Substitutions in a minibinder against an Actinomyces protein

The target is a DUF3848 domain-containing protein from Actinomyces.

Target sequence: MMKARLIKLHETLFAEMAKTLTPEEIGRLGEEDARGLVARVYSELELRVGKRLCAALSDAEIEEFGDIIDDPESGEIASAVWLEAHCPNYREIVDNTMAEVIEETVEVIAALLRVGVTAAGAPEAVSES

Starting binder sequence: MKETKEAKEAKEEIMELLEEFFYLLFKGKLTEEKADEIVEKIEKAMKKYSSRFGGIFWILLFL

Folding the sequences together gives this model.
């Protein structure tokens, strides 16, 4: 169910934070930082997973998938059943992409914290000397 | 992808709910009742957001 899946994804994100950041650094994250972090994760997941799934499908399959998605009689589960039949490694694609995005997003926030910028999306990266 | 105004509004609503879900979990304030409430709101917003390619991301949330 969606609740258990959301909890697992968000706990995975927090576990990566705990692995990469010190407790002091985690404590410096406010509500806006936490919201921005999760927004980056979901936006990047949507983009990469969509691209990777389309790359795994033939042109004919891409057209068929588009027709299923556009059909108002199709539910979300029908799309998932279709994907299992036509892209059986889609769960691996999702899992690998999730791990990538979470790790990269946490590295970005870690770099921002260490430069003295706490909000996600701040323009300056590391600048030294 | 081109999205309607309604689809963009539904996606933004879903994103805000996901942000709230994480923030409450992050602070240790996410009760089972609140989690159920947020999930129900996400599910309702997803039905309004049944447009082209909007389903790929949200299918991932169900799987």
């Amino acid at each position: 169910m969606m609740k258990a899946r959301l909890i697992k994804l968000h706990e995975t994100l927090f576990a990566e934070m705990a692995k990469t950041l010190t407790p002091e650094e985690i404590g410096r994250l406010g509500e806006e930082d936490a919201r921005g972090l999760v927004a980056r994760v979901y936006s990047e997941l949507e983009l990469r997973v969509g691209k990777r799934l389309c790359a795994a499908l033939s042109d004919a399959e891409i057209e068929e998938f588009g027709d299923i998605i556009d059909d108002p009689e199709s539910g979300e589960i029908a799309s998932a059943v279709w994907l299992e039949a036509h892209c059986p490694n889609y769960r691996e694609i999702v899992d690998n992409t999730m791990a990538e995005v979470i790790e990269e997003t946490v590295e970005v926030i870690a770099a921002l914290l260490r430069v003295g910028v706490t909000a996600a999306g701040a323009p300056e990266a590391v600048s030294e000397s | 992808m081109k999205e309607t105004k309604e689809a963009k509004e539904a996606k933004e609503e879903i994103m805000e709910l996901l942000e709230e879900f994480f923030y409450l979990l992050f602070k240790g304030k996410l009760t089972e009742e609140k989690a159920d409430e947020i999930v129900e709101k996400i599910e309702k917003a997803m039905k309004k957001y049944s447009s082209r390619f909007g389903g790929i991301f949200w299918i991932l949330l169900f799987l």

Nothing here has been measured: all structures and effects on binding are computed predictions.

The first variant is p.Asp36Glu/p.Ile42Met/p.Leu63Gln. Binder Asp36 pairs with target Lys3 and Ile42 touches target Met2, while Leu63 meets target Ala80 and Tyr90 and makes a backbone hydrogen bond to target Arg5. With these substitutions introduced, predicted affinity falls. No reliable bound arrangement emerges, so contacts cannot explain the loss.

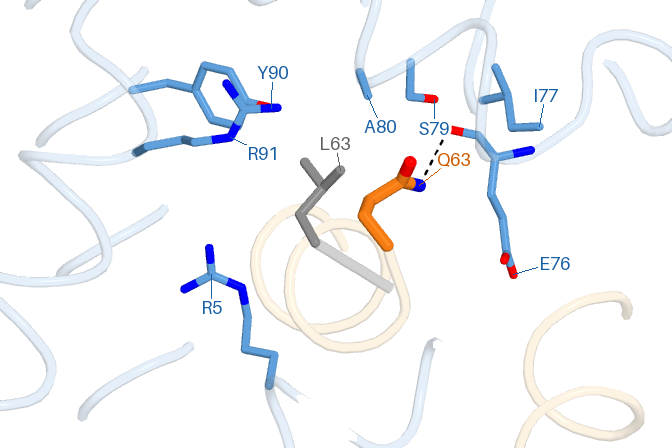
Substitution p.Leu63Gln, old side chain gray and new orange, with target residues including Arg5, Ala80 and Tyr90 in blue. Each close-up shows one of several predicted models, with close polar atoms joined by dashes; the text follows the consensus of the predictions, so the two can differ.

Variant p.Glu20Tyr/p.Val39Asp/p.Met46Arg/p.Leu63Val alters binder Leu63 again, Glu20, which grazes target Arg35, and Val39 and Met46, both against target Met2. With these changes, modelled binding weakens greatly. The binder's placement is uncertain, but charges may be poorly tolerated around the nonpolar Met2.

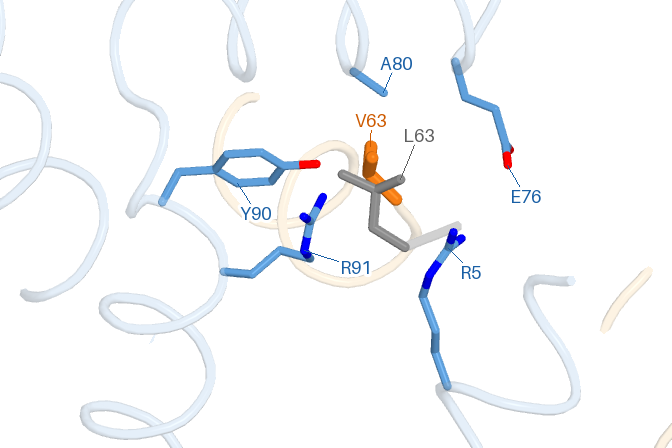
Substitution p.Leu63Val with target Arg5, Ala80 and Tyr90.

In p.Glu19Gln/p.Ala35Ser/p.Phe57Tyr, the outgoing residues respectively pair with target Arg35, brush target Lys3 and rest on target Glu46. Predicted affinity, relative to the starting design, is maintained. The binder shifts: Gln19 hydrogen-bonds to the Arg35 backbone and Ser35 to Lys3, while Tyr57 has no lasting contact. The new bonds may offset the lost salt bridge. The variant is not kept.

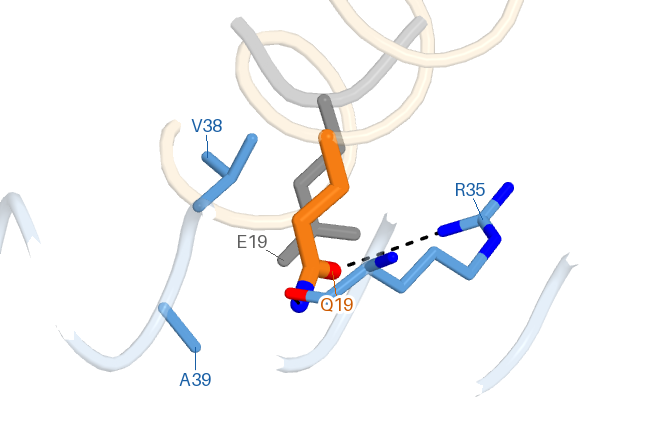
Substitution p.Glu19Gln with target Arg35, Val38 and Ala39.

Variant p.Phe22Val/p.Tyr23Asn/p.Tyr49Lys/p.Ser51Asn removes two rings from the binder's first helix: Phe22, among target His10, Leu13, Met17, Ala34 and Val38, and Tyr23, on target Glu31. The other two positions make little or no contact. The combination is a predicted loss for binding. No dependable complex results; valine is plausibly too small for this largely hydrophobic pocket.

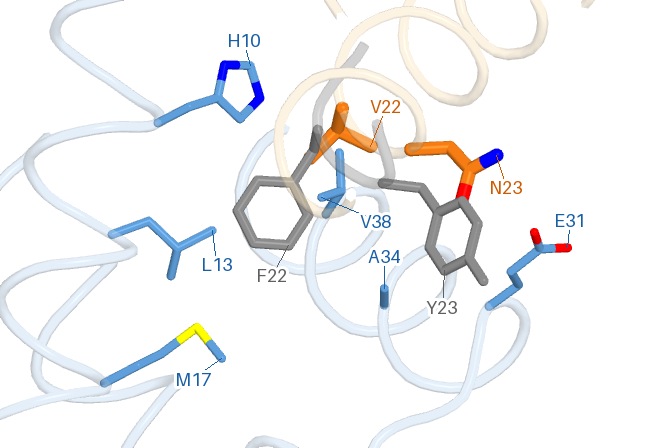
Substitutions p.Phe22Val/p.Tyr23Asn with target His10, Met17, Glu31 and Val38.

In p.Phe21Ser/p.Ile56Met, the original phenylalanine lies against target Leu6, Ile7 and His10, and the third-helix isoleucine against target Phe65. For this variant, computed affinity improves, and it becomes the parent sequence, the basis for further substitutions. Ser21 hydrogen-bonds to His10, and Met56 reaches target Ile69 as well as Phe65. Either the polar partner for histidine or the longer hydrophobic chain could be responsible.

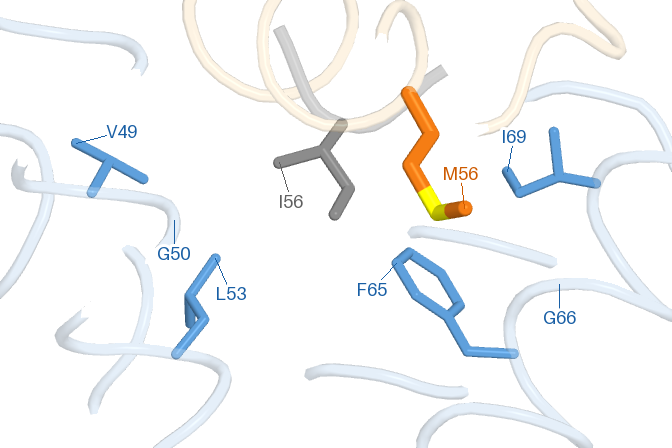
Substitution p.Ile56Met with target Phe65 and Ile69.

Variant p.Phe22Arg/p.Leu60Phe changes the binder's pocket phenylalanine and a third-helix leucine touching target Leu83. On this prediction, the pair would make binding much weaker. Arg22 forms a salt bridge with target Glu31 but abandons target Leu13, Met17 and Ala34, while Phe60 adds target Phe65. An ion pair probably cannot repay the lost hydrophobic packing.

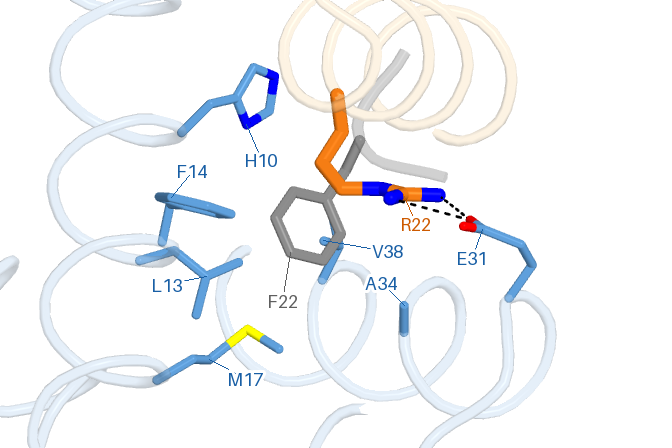
Substitution p.Phe22Arg with target His10, Glu31 and Val38.

In p.Lys11Asn/p.Ser51Leu/p.Leu60Lys/p.Leu63Arg, the outgoing lysine pairs with target Glu46, the serine has no stable partner, and the leucines lie on target Leu83 and Ala80. With these substitutions introduced, expected affinity falls steeply. The binder cannot be placed reliably; losing a salt bridge and charging two nonpolar contacts may both contribute.

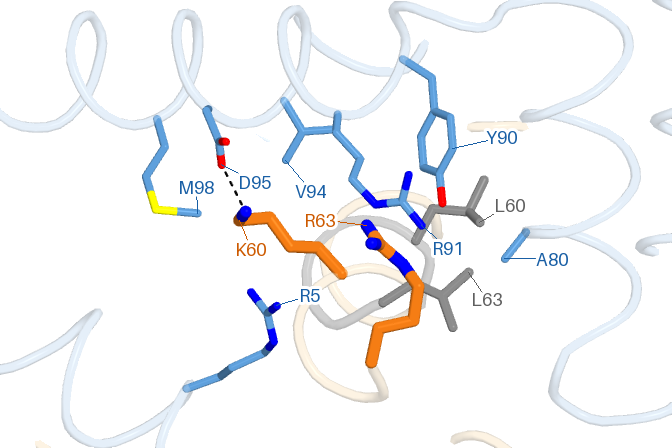
Substitutions p.Leu60Lys/p.Leu63Arg with target Arg5, Ala80, Tyr90 and Val94.

Variant p.Glu19Asp/p.Glu20Tyr changes two binder glutamates near target Arg35. Glu19 pairs with it and also touches target Val38 and Ala39, whereas Glu20 only skims it. With this pair, predicted binding weakens sharply. The bound geometry is unresolved; aspartate may be too short, although Tyr20 also featured in an earlier large loss.

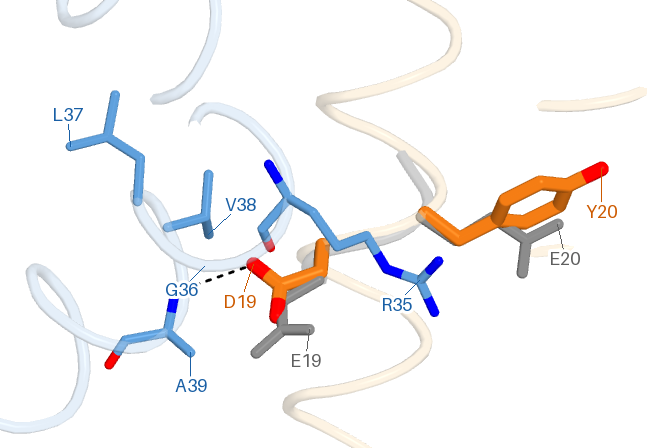
Substitutions p.Glu19Asp/p.Glu20Tyr with target Arg35, Val38 and Ala39.

Variant p.Phe22Leu/p.Ile42Met/p.Trp58His replaces the pocket ring, an isoleucine on target Met2 and a tryptophan grazing target Tyr42. Modelled affinity, with the parent sequence as reference, decreases greatly. No trustworthy arrangement is found. Leucine may lack the broad, flat surface that suits the pocket, but its effect is not isolated.

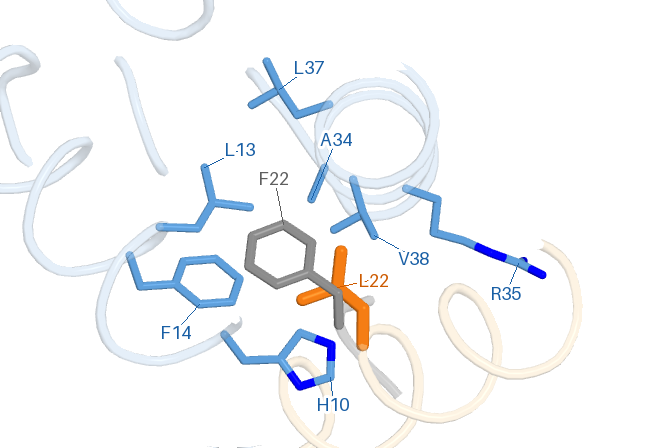
Substitution p.Phe22Leu with target His10, Leu13, Phe14 and Val38.

Variant p.Phe22Trp/p.Arg52Lys/p.Leu60Val changes the same ring, a loop arginine brushing target Ile69, and the leucine on target Leu83. It is a predicted gain for binding and becomes the parent sequence. Trp22 adds target Phe14 and hydrogen-bonds to the backbone of target Ala34, Val60 meets target Leu53, Phe65 and Leu83, and Lys52 has no persistent contact. The pocket evidently accepts a larger ring, and compact valine may let the third helix settle closer.

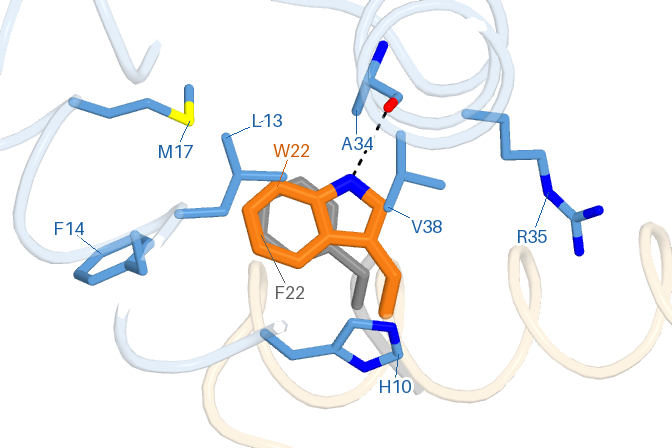
Substitution p.Phe22Trp with target His10, Phe14, Met17 and Ala34.

Variant p.Trp22Phe/p.Leu25Ser/p.Trp58Met restores the pocket phenylalanine and replaces binder Leu25, on target His10, and Trp58, now against target Tyr42. For this variant, computed affinity improves, and all three substitutions are carried forward. Ser25 hydrogen-bonds to His10 and touches target Phe14, Met58 lies on target Glu46, and binder Phe57 gains target Gly50, Leu53 and Cys54. The new hydrogen bond and a better-seated third helix are both plausible causes.

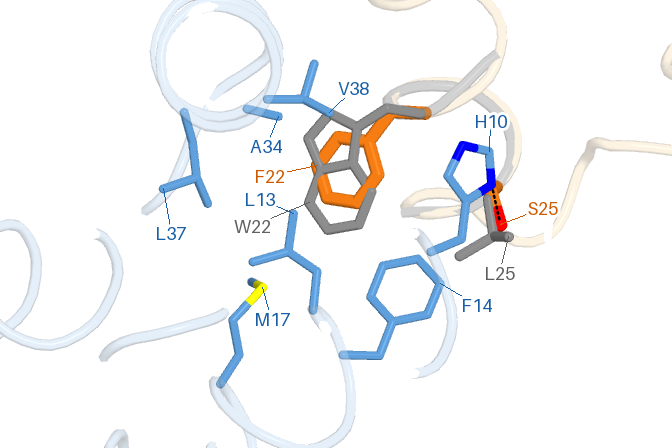
Substitutions p.Trp22Phe/p.Leu25Ser with target His10, Leu13 and Phe14.

In p.Glu3Met/p.Glu16Asp/p.Tyr23Trp/p.Lys29Glu, binder Glu16 starts out paired with target Arg35 and Tyr23 against target Glu31; loop positions 3 and 29 have no regular partners. On this prediction, the set would make binding stronger, and it becomes the parent sequence. Asp16 keeps the salt bridge, the loop residues remain unengaged, and Trp23 covers target Gly30, Glu31 and Ala34. Its wider ring is a likely, though unproven, contributor.

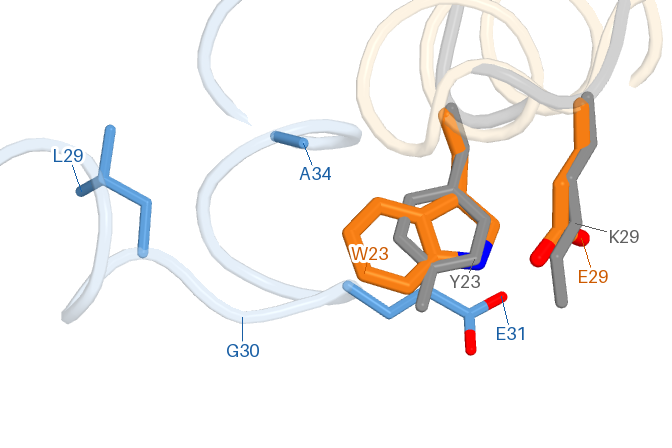
Substitutions p.Tyr23Trp/p.Lys29Glu with target Leu29, Gly30, Glu31 and Ala34.

Variant p.Asp16Ser/p.Glu20Met/p.Met58Ala removes two acids near target Arg35, the first salt-bridged to it, and the methionine on target Glu46. With these substitutions introduced, predicted affinity falls sharply. Ser16 and Met20 scarcely reach Arg35, and Ala58 loses steady contact, suggesting that both charge pairing and side-chain reach matter.

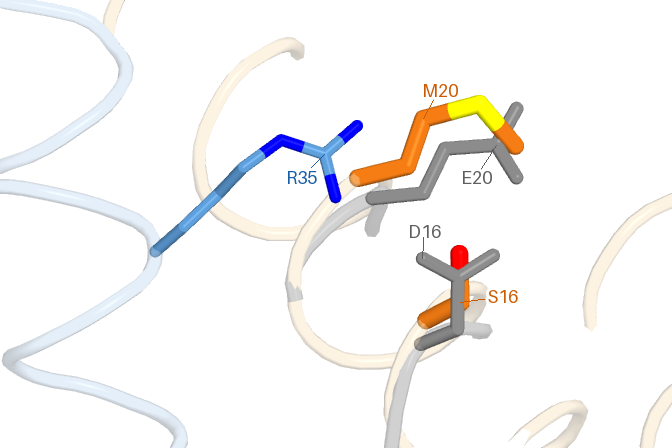
Substitutions p.Asp16Ser/p.Glu20Met with target Arg35.

Variant p.Glu19Gln/p.Trp23Tyr/p.Val60Pro alters the glutamate paired with target Arg35, the ring over target Gly30, Glu31 and Ala34, and the valine among target Leu53, Phe65 and Leu83. With these changes, modelled binding weakens. Gln19 loses the salt bridge and Tyr23 retains only Glu31. Pro60 keeps valine's partners but may strain the helix. Since Gln19 was tolerated earlier, the other two are more suspect.

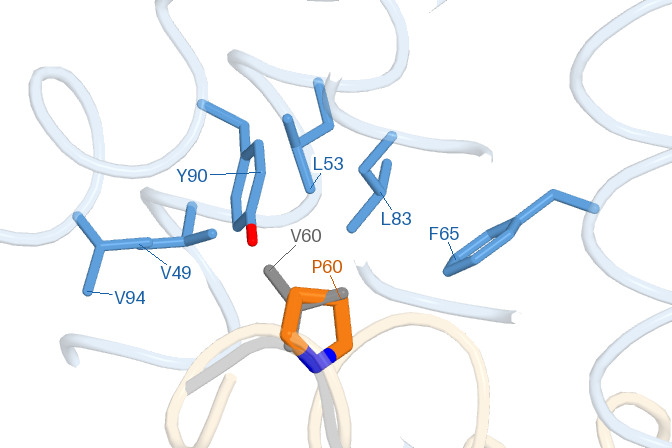
Substitution p.Val60Pro with target Leu53, Phe65 and Leu83.

Variant p.Met1Pro/p.Glu12Lys changes two binder residues that make no sustained contact with the target. Expected affinity, relative to the parent sequence, is maintained, and the pair is not adopted. Neither new residue engages the target, which probably explains the result, although binder Lys52 picks up target Glu63 and Asp70.

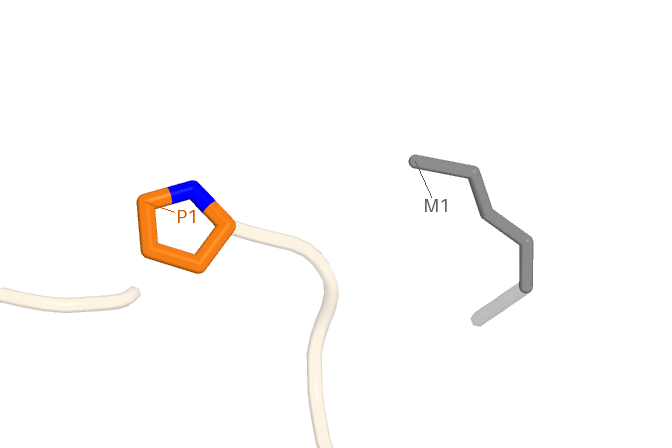
Substitution p.Met1Pro, with the old binder overlaid on the new pose and no target residue near enough to draw.

In p.Glu19Leu/p.Phe57Asn, the outgoing glutamate pairs with target Arg35, and the phenylalanine spans target Gly50, Leu53, Cys54 and Ile62. The pair is a large predicted loss for binding. Leu19 preserves the packing but not the salt bridge, and Asn57 touches only target Glu46 and Gly50. Losing an ion pair and uncovering a hydrophobic patch could each be costly.

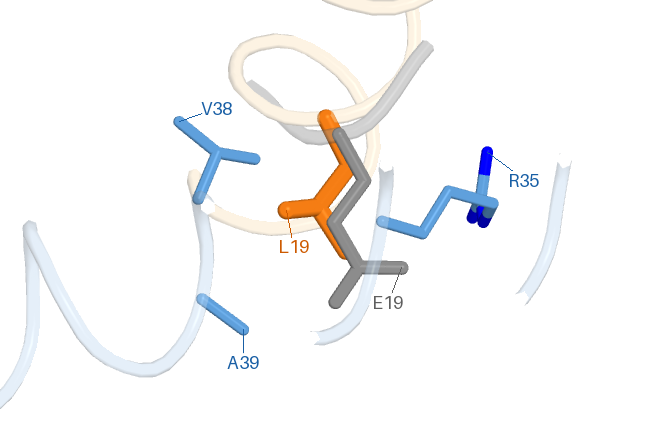
Substitution p.Glu19Leu with target Arg35, Val38 and Ala39.

Variant p.Leu18Trp/p.Met58Lys/p.Phe62Gln replaces a leucine on target Tyr42, the methionine on target Glu46, and a phenylalanine touching target Met2 and Tyr42. On this prediction, the set would make binding much weaker. Trp18 reaches widely, including to target Met2, Leu6 and Leu9, and hydrogen-bonds to Tyr42, but the binder shifts, and Lys58 and Gln62 hardly engage. The bulky ring may displace the binder while the polar residues loosen its third helix.

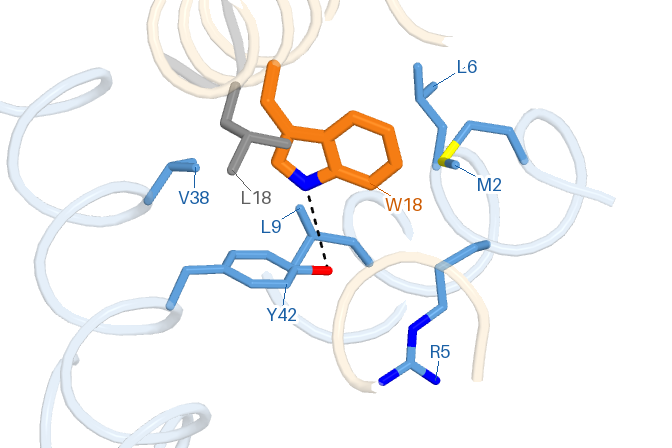
Substitution p.Leu18Trp with target Met2, Leu6, Leu9 and Tyr42.

The best design is therefore p.Glu3Met/p.Glu16Asp/p.Phe21Ser/p.Tyr23Trp/p.Leu25Ser/p.Lys29Glu/p.Arg52Lys/p.Ile56Met/p.Trp58Met/p.Leu60Val. It is predicted to bind far better than the starting design, through a confidently modelled interface.

Final binder sequence: MKMTKEAKEAKEEIMDLLEESFWLSFKGELTEEKADEIVEKIEKAMKKYSSKFGGMFMIVLFL

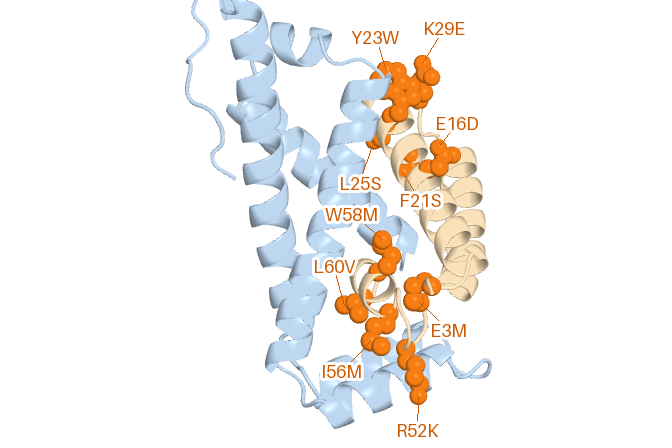
The final complex, target pale blue and binder pale orange, with side chains that differ from the start as orange spheres.

On the binder's first helix, the predictions favor aromatic residues: phenylalanine or tryptophan at 22 in the pocket by target Leu13 and Val38, Trp23 over target Glu31, and the unvaried Phe26 against target Phe14 and Met17. Polar partners accompany them, with Ser25 at target His10, Asp16 and Glu19 at target Arg35, and Lys11 at target Glu46. On the second helix, nonpolar Val39 and Ile42 cover target Met2, while Glu32 and Asp36 pair with target Lys3. From the third helix onward, the predictions favor hydrophobic side chains: Met56, Phe57 and a compact Val60 around target Leu53 and Phe65, supported by Met58, Phe62 and Leu63.

They disfavor nonaromatic residues at binder position 22, aspartate or leucine at 19, replacement of Glu20, tryptophan at 18, proline at 60, and charged or small polar residues at the hydrophobic contacts. Because every variant combines substitutions, each of these single-position preferences remains an inference.